Designing a nanobody against a Streptomyces SMI1/KNR4 family protein

The surface this nanobody covers on its target, an SMI1/KNR4 family protein from Streptomyces, is made mostly of loops. It mixes acidic, basic and neutral polar side chains with a few hydrophobic ones. All structures and binding effects described here are predicted by computation, not measured in a laboratory.

Target sequence: MTTNYVDRVVSMLGPSGNSHADPAAWQTLENELGVELPGEYKTLVDLYGPLLLNQHLFIKHPATERRNLGAWIQSTVTAFRRSRLQGPEGEIRFGGPDGLVPLSSTDRGEYVFGVHDRNGEGWTLMACDGDEPDFFEYHMGYAEWLYRYLIGESMFGPETEVFYPGPVVMESMPVSETDEMRVLHGPDRGM

Starting nanobody sequence: EVQLVESGGGVVQPGGSLRLSCAASGFTISDYRSYWYRQAAGIERELIASITTWGETYYVKSVKGRFTISRDNSENTMYLQMNSLRAEDTGLYYCATGSAEDLDDPDGFHWGQGTLVTVSS

Modelled complex:
């Protein structure tokens, strides 16, 4: 039984007001990473990014001058590599093709990463709590992870749930010095 | 010009309470996400609480249940009520706000100068 979580997220956020979709930008980024990113992640980024969700969760885009996904991934990987964090199987690797690839972050210092599932198909997610950098595995795709986050589930480890009732608040992040932030509200979701 | 000025810090016994204030001038504080950070000696600043422009709050685990962030829009001031204080709460407390240009980079936030809280037995 398969639920289409991209459709569920789109139902929650509403129609896209902007799009920076650019297959060449994705190809450039994936060549630099040495890995192909999950299709549903790229779909949501193209529909909505760069975007700030509920004033906390950032989504960047590979085609924009500011809020650029590629630049952010590179900076984030560099920072995490310097920390030399240890997991159950040794030092945690960051960056492609076999390490944790940053996908989104919050203003609270929380991160969600993708990693290719060595025993299965496609991608799984790892998230870290901004308070103490422990990593938690989520066996799901990015769209499901984001949906669950937006309905208030603990998606950065245990006891990390945050729920904001009412429509999802979105801020279209400025991509240049002359661009303006726009506040958008998703449809009523009965919550 | 944009300014944030913290006040209300001081010396308090473990288990005591303090109320910090963050007075904003040059802008309307409720138009921006607002934050309290703290910095213990030798450690980088850490986020402890935040409030959205519509009033939803967030707390890190170490202060949840003990600290309360709030805002009085008529006074253009944000507050941090700190109860059940512990020695590990000692540090320099900063308020900060995001801006439209730097929504995702705390280095670009507007920051106050800090107010010192010392919890000592």
């Amino acid at each position: 039984m398969t639920t289409n979580y991209v459709d569920r997220v789109v139902s929650m956020l509403g129609p896209s007001g902007n799009s920076h979709a650019d297959p060449a930008a994705w190809q450039t980024l994936e060549n630099e990473l040495g890995v192909e990113l999950p299709g549903e992640y790229k779909t949501l980024v193209d529909l909505y990014g760069p975007l700030l969700l509920n004033q906390h969760l950032f989504i960047k885009h590979p085609a924009t001058e500011r809020r650029n996904l590629g630049a952010w991934i590179q900076s984030t990987v560099t920072a995490f590599r310097r920390s030399r964090l240890q997991g159950p199987e040794g030092e945690i690797r960051f960056g492609g093709p076999d390490g944790l690839v940053p996908l989104s972050s919050t203003d609270r210092g929380e991160y969600v990463f993708g990693v290719h599932d060595r025993n299965g198909e496609g991608w799984t997610l790892m998230a870290c709590d901004g308070d103490e950098p422990d990593f938690f595995e989520y066996h799901m795709g990015y769209a499901e992870w984001l949906y669950r986050y937006l309905i208030g589930e603990s998606m950065f480890g245990p006891e990390t749930e945050v729920f904001y009732p009412g429509p999802v608040v979105m801020e279209s992040m400025p991509v240049s010095e002359t661009d303006e932030m726009r506040v958008l509200h998703g449809p009523d979701r009965g919550m | 010009e944009v300014q944030l000025v913290e006040s209300g810090g001081g010396v308090v016994q473990p288990g005591g309470s303090l109320r910090l204030s963050c007075a904003a001038s040059g802008f309307t504080i409720s138009d921006y996400r607002s934050y309290w950070y703290r910095q213990a000696a030798g450690i980088e600043r850490e986020l402890i609480a935040s409030i959205t422009t519509w009033g939803e709050t967030y707390y890190v685990k170490s202060v949840k249940g003990r600290f309360t962030i709030s805002r009085d829009n008529s006074e253009n001031t944000m507050y941090l009520q700190m109860n059940s204080l512990r020695a590990e709460d000692t540090g320099l407390y900063y308020c900060a706000t995001g801006s439209a240009e730097d929504l995702d980079d705390p280095d670009g936030f507007h920051w106050g100068q800090g107010t010192l809280v010392t919890v000592s037995s």

Each candidate makes one mutation in the incumbent, the best design so far, and is compared with it.

What happens with E101A, in the binder's CDR3 loop? It is predicted to bind worse, so the starting design stays. Glu101 hydrogen-bonds through its backbone to the target's Arg67, whereas the alanine variant cannot be placed reliably. Alanine has the same backbone, so that bond alone does not explain the loss.

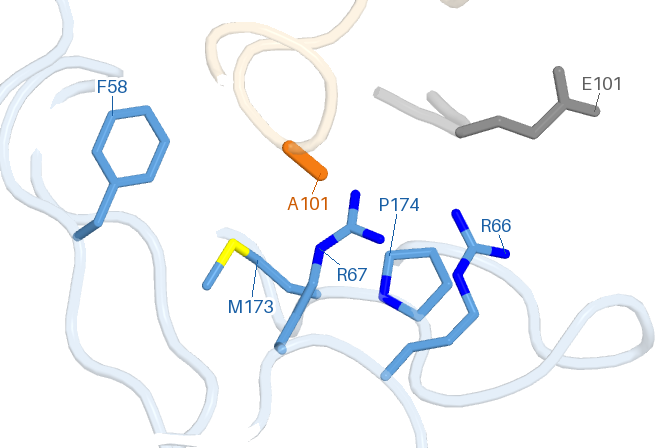
E101A laid onto the earlier pose, with the old side chain gray, the new one orange, and target residues including Arg67 and Met173 blue. Each close-up shows one of several predicted models, with close polar atoms joined by dashes; the discussion ignores those that don't recur across predictions.

How does T53H, in CDR2, fare? It comes out far behind in the prediction. Thr53 rests against the target's Gln55 and hydrogen-bonds to it through both backbone and side chain. Histidine yields no trustworthy pose, perhaps because its ring cannot fit where the small hydroxyl group does.

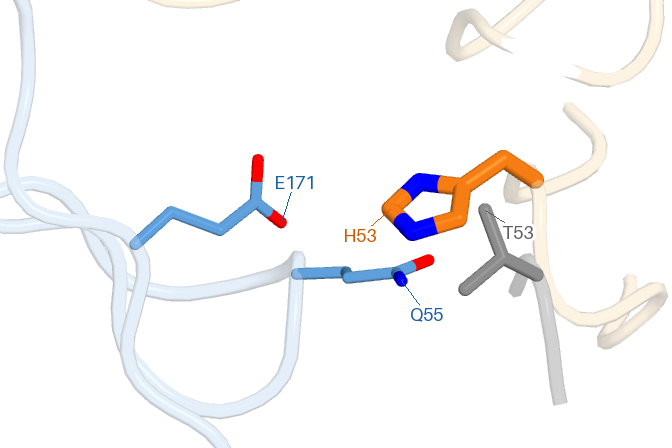
T53H with the target's Gln55 and Glu171.

What does S50L do, earlier in the same loop? By the model, it makes binding much less likely. Ser50 has no lasting contact with the target, yet leucine leaves the binder's placement uncertain. No lost contact accounts for this, though the larger side chain may crowd its neighbors.

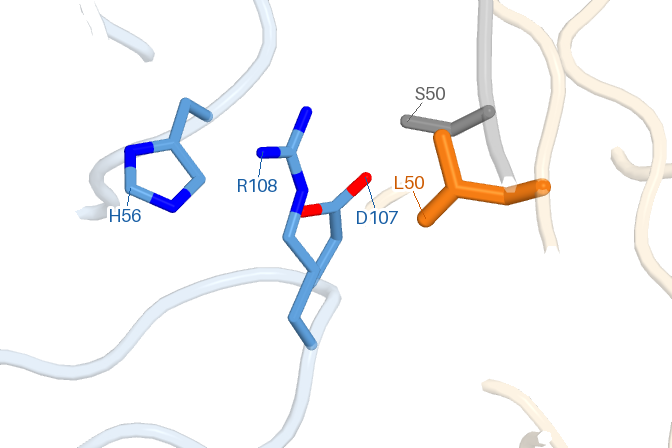
S50L with the target's His56, Asp107 and Arg108.

Does R33K, an exchange of basic residues in CDR1, make a difference? It is predicted to bind far better and becomes the incumbent. Like arginine, Lys33 lies against the target's Gln55, hydrogen-bonds to its backbone and forms a salt bridge with Asp107. These matching contacts leave the gain unexplained, although lysine's compact charged tip may fit between the partners more easily than arginine's broad one.

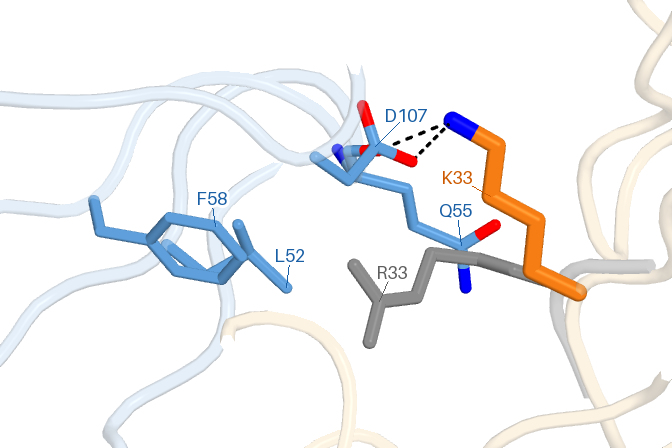
R33K with the target's Leu52, Gln55, Phe58 and Asp107.

What follows when E56Q removes a charge from CDR2? The candidate comes out about level in the prediction and is not kept. Gln56 preserves glutamate's contact with the target's Tyr164 and adds a hydrogen bond to the backbone of Phe163, while the binder shifts position. An added hydrogen bond need not bring a net gain, since its partners must give up bonds to water.

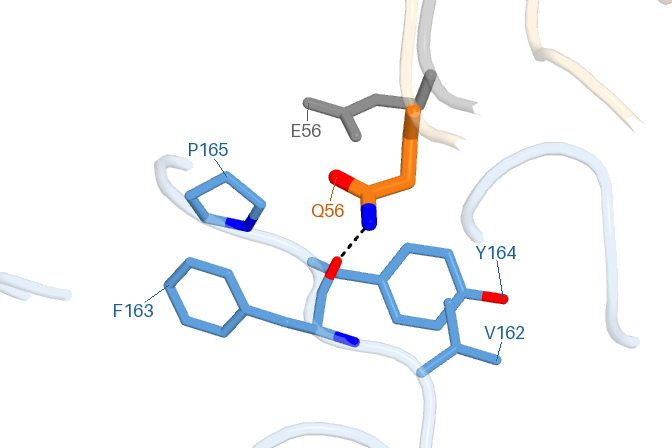
E56Q with target residues including Phe163 and Tyr164.

And when T52D adds a charge to that loop? This candidate is predicted to bind better and takes over as incumbent, carrying Lys33 with it. Thr52 leans on the target's Gln55, while Asp52 instead hydrogen-bonds to Tyr164. A carboxylate is a good acceptor for a tyrosine hydroxyl, which plausibly makes the new contact worth more than the old.

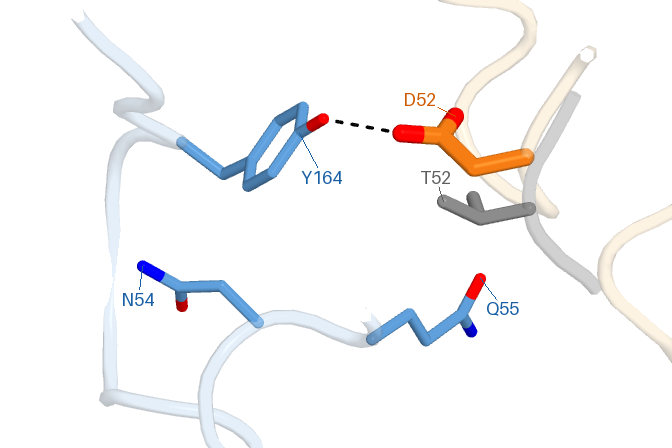
T52D with the target's Asn54, Gln55 and Tyr164.

How does K33V, back in CDR1, compare? It falls far behind in the prediction. The incumbent's Lys33 links the target's Gln55 backbone with Asp107, and with valine no dependable arrangement emerges. A short, uncharged side chain presumably lacks the reach and positive charge that lysine and arginine both supply.

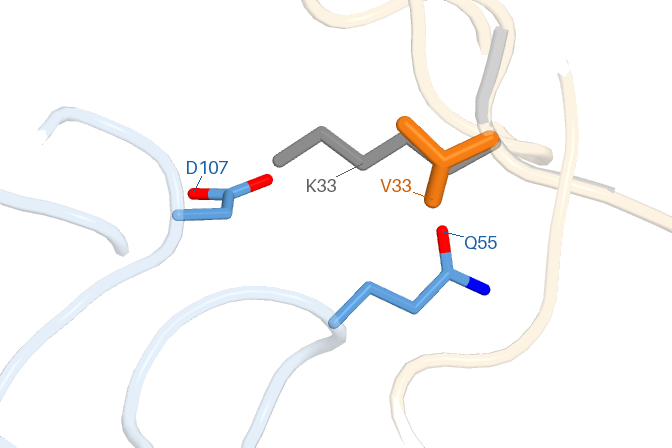
K33V laid onto the earlier pose, with the target's Gln55 and Asp107.

What is the effect of F109Y, which adds a hydroxyl in CDR3? Predicted binding is about the same, and Phe109 stays. Phenylalanine makes no consistent contact with the target, and tyrosine only grazes its Asp107, apparently too lightly to matter.

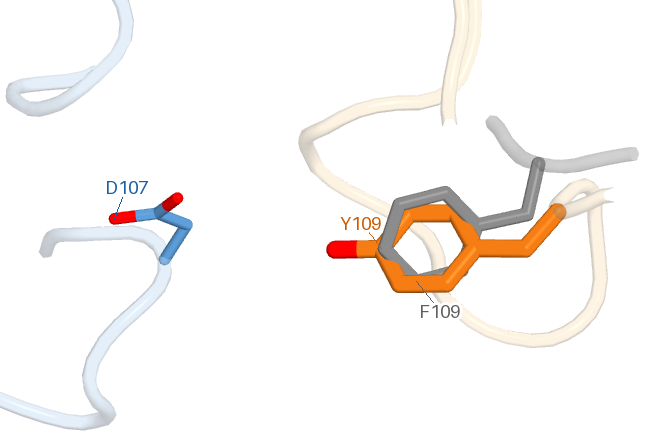
F109Y with the target's Asp107.

Where does Y35D, in CDR1, leave the design? It is much less likely to bind, by the model. Tyr35 sits against the target's Asp107 and hydrogen-bonds to it, while Asp35 holds no stable contact. The binder shifts: Lys33 loses its bond to the target's Gln55 backbone and settles against the target's His56, to which the binder's Asp52 now hydrogen-bonds. These new contacts seem a poor exchange, and placing one aspartate near another may add repulsion.

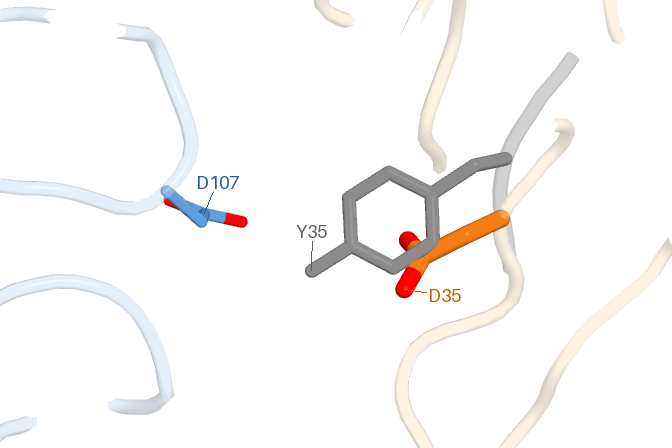
Y35D with the target's Asp107.

What comes of Y58V, in CDR2? It is predicted to bind far worse. Tyr58 lies against the target's Arg108, and the valine variant has no convincing pose. An aromatic ring offers arginine a broad, electron-rich face, which a small branched side chain probably cannot replace.

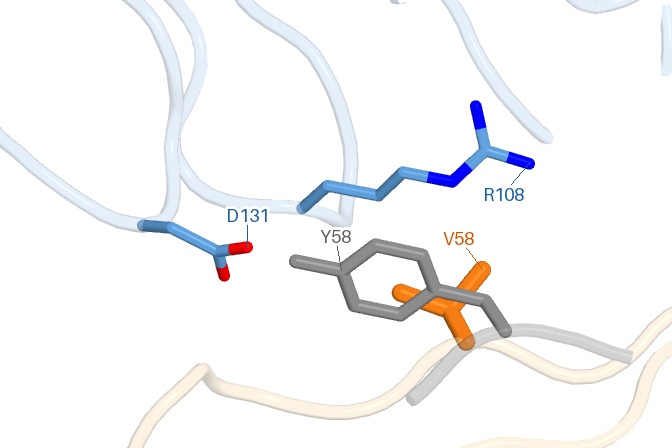
Y58V with the target's Arg108 and Asp131.

How about an acid at that position, with Y58E? This also finishes far behind in the prediction, so Tyr58 remains. Glutamate could in principle pair with the target's Arg108, but the model settles on no clear complex. Together with valine, it suggests that the ring matters more here than either simple hydrophobicity or opposite charge.

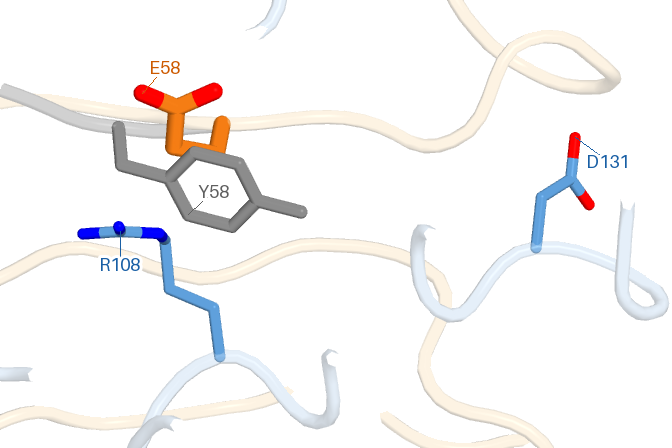
Y58E with the target's Arg108 and Asp131.

What does E101S change in CDR3? It is about as likely to bind as the incumbent, by the model, and is not adopted. In this incumbent Glu101 merely brushes the target's Arg67 and Met173, while Ser101 makes a backbone hydrogen bond to Arg67 and rests on Pro174. The charge therefore looks dispensable. Alanine was tried in an earlier design, so its poorer result could reflect either the side chain or the setting.

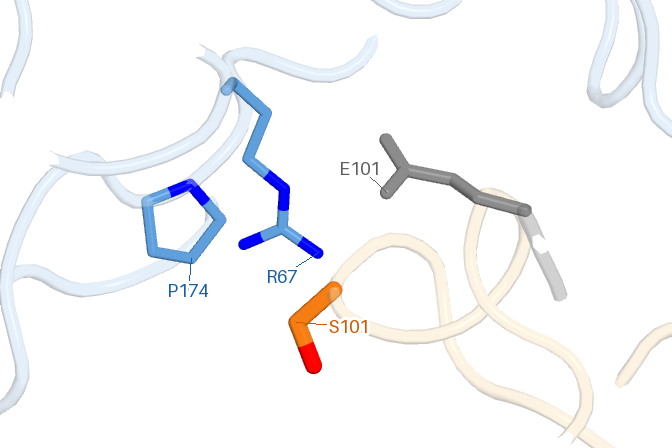
E101S, with the old binder laid onto the new pose, beside the target's Arg67 and Pro174.

How does Y35K, which brings a positive charge to CDR1, turn out? It is predicted to bind far worse, and Tyr35 is retained. Lys35 forms a salt bridge with the target's Asp107 in place of tyrosine's hydrogen bond and close packing. With both aspartate and lysine far behind, the likely preference is for a rigid, neutral ring that fills the space and positions a hydroxyl.

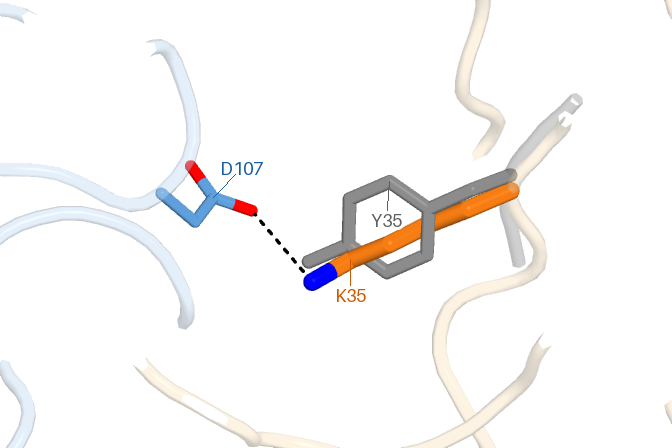
Y35K with the target's Asp107.

What if E56A trims a CDR2 side chain to a methyl group? The prediction is essentially a tie, and the incumbent stands. Ala56 still touches the target's Tyr164, as glutamate and glutamine do, so this contact appears to need neither charge nor length.

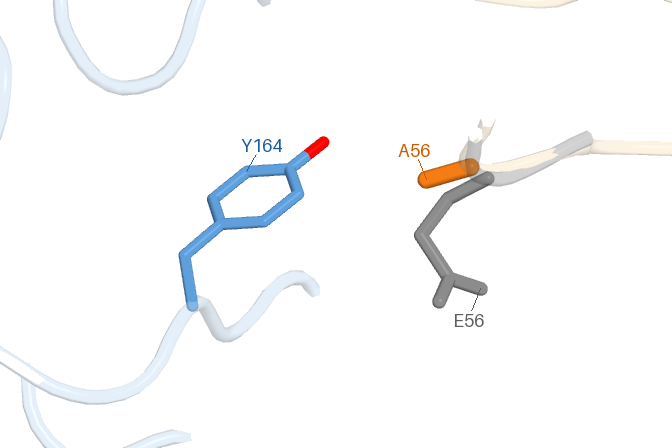
E56A with the target's Tyr164.

Does S99T, in CDR3, alter anything? Predicted binding is roughly unchanged, and Ser99 is kept. Neither serine nor threonine stays in touch with the target, so the extra methyl group probably has little to act on.

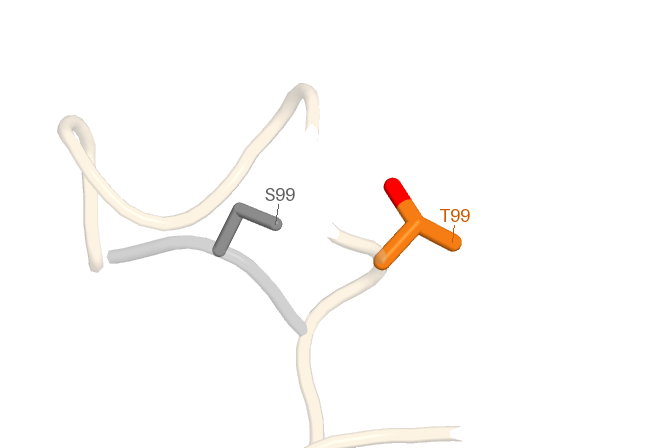
S99T, with the old binder laid onto the new pose and no target residue close enough to draw.

The best design of the series carries R33K and T52D. It is predicted to bind far better than the start, and its interface is modelled with confidence.

Final nanobody sequence: EVQLVESGGGVVQPGGSLRLSCAASGFTISDYKSYWYRQAAGIERELIASIDTWGETYYVKSVKGRFTISRDNSENTMYLQMNSLRAEDTGLYYCATGSAEDLDDPDGFHWGQGTLVTVSS

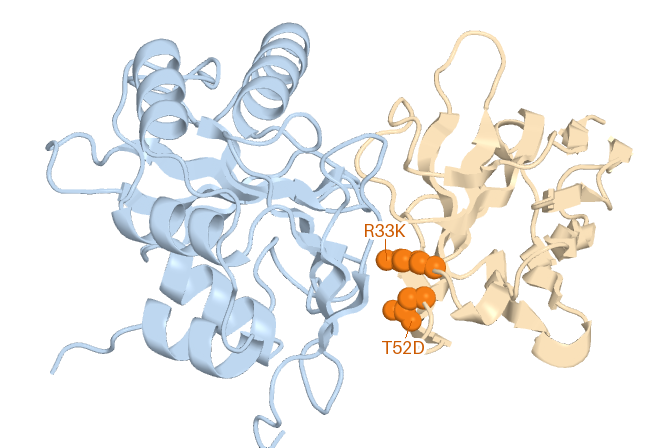
The whole final complex, with the target pale blue, the binder pale orange, and the side chains changed by R33K and T52D as orange spheres.

What, then, does this target want from a binder? The predictions favor an interface carried by CDR1 and CDR2. Facing the target's Asp107, they prefer tyrosine at binder position 35 and lysine, well ahead of arginine, at 33. They also favor a small hydroxyl-bearing threonine at 53 for the target's Gln55, an aspartate at 52 for its Tyr164, and a tyrosine ring at 58 for its Arg108. The binder's Trp54 lies against the target's Asn54, Gln55, Tyr164 and Val169, and framework residues Val60 and Lys61 meet its Asp131, though no candidate tests their importance.

Binder positions 56, 99 and 109 tolerate the mutations tried, and 101 accepts serine, although alanine there falls behind. The predictions argue against leucine at 50, histidine at 53, valine at 33, and giving up the ring at 35 or 58, even for a charge that complements the target.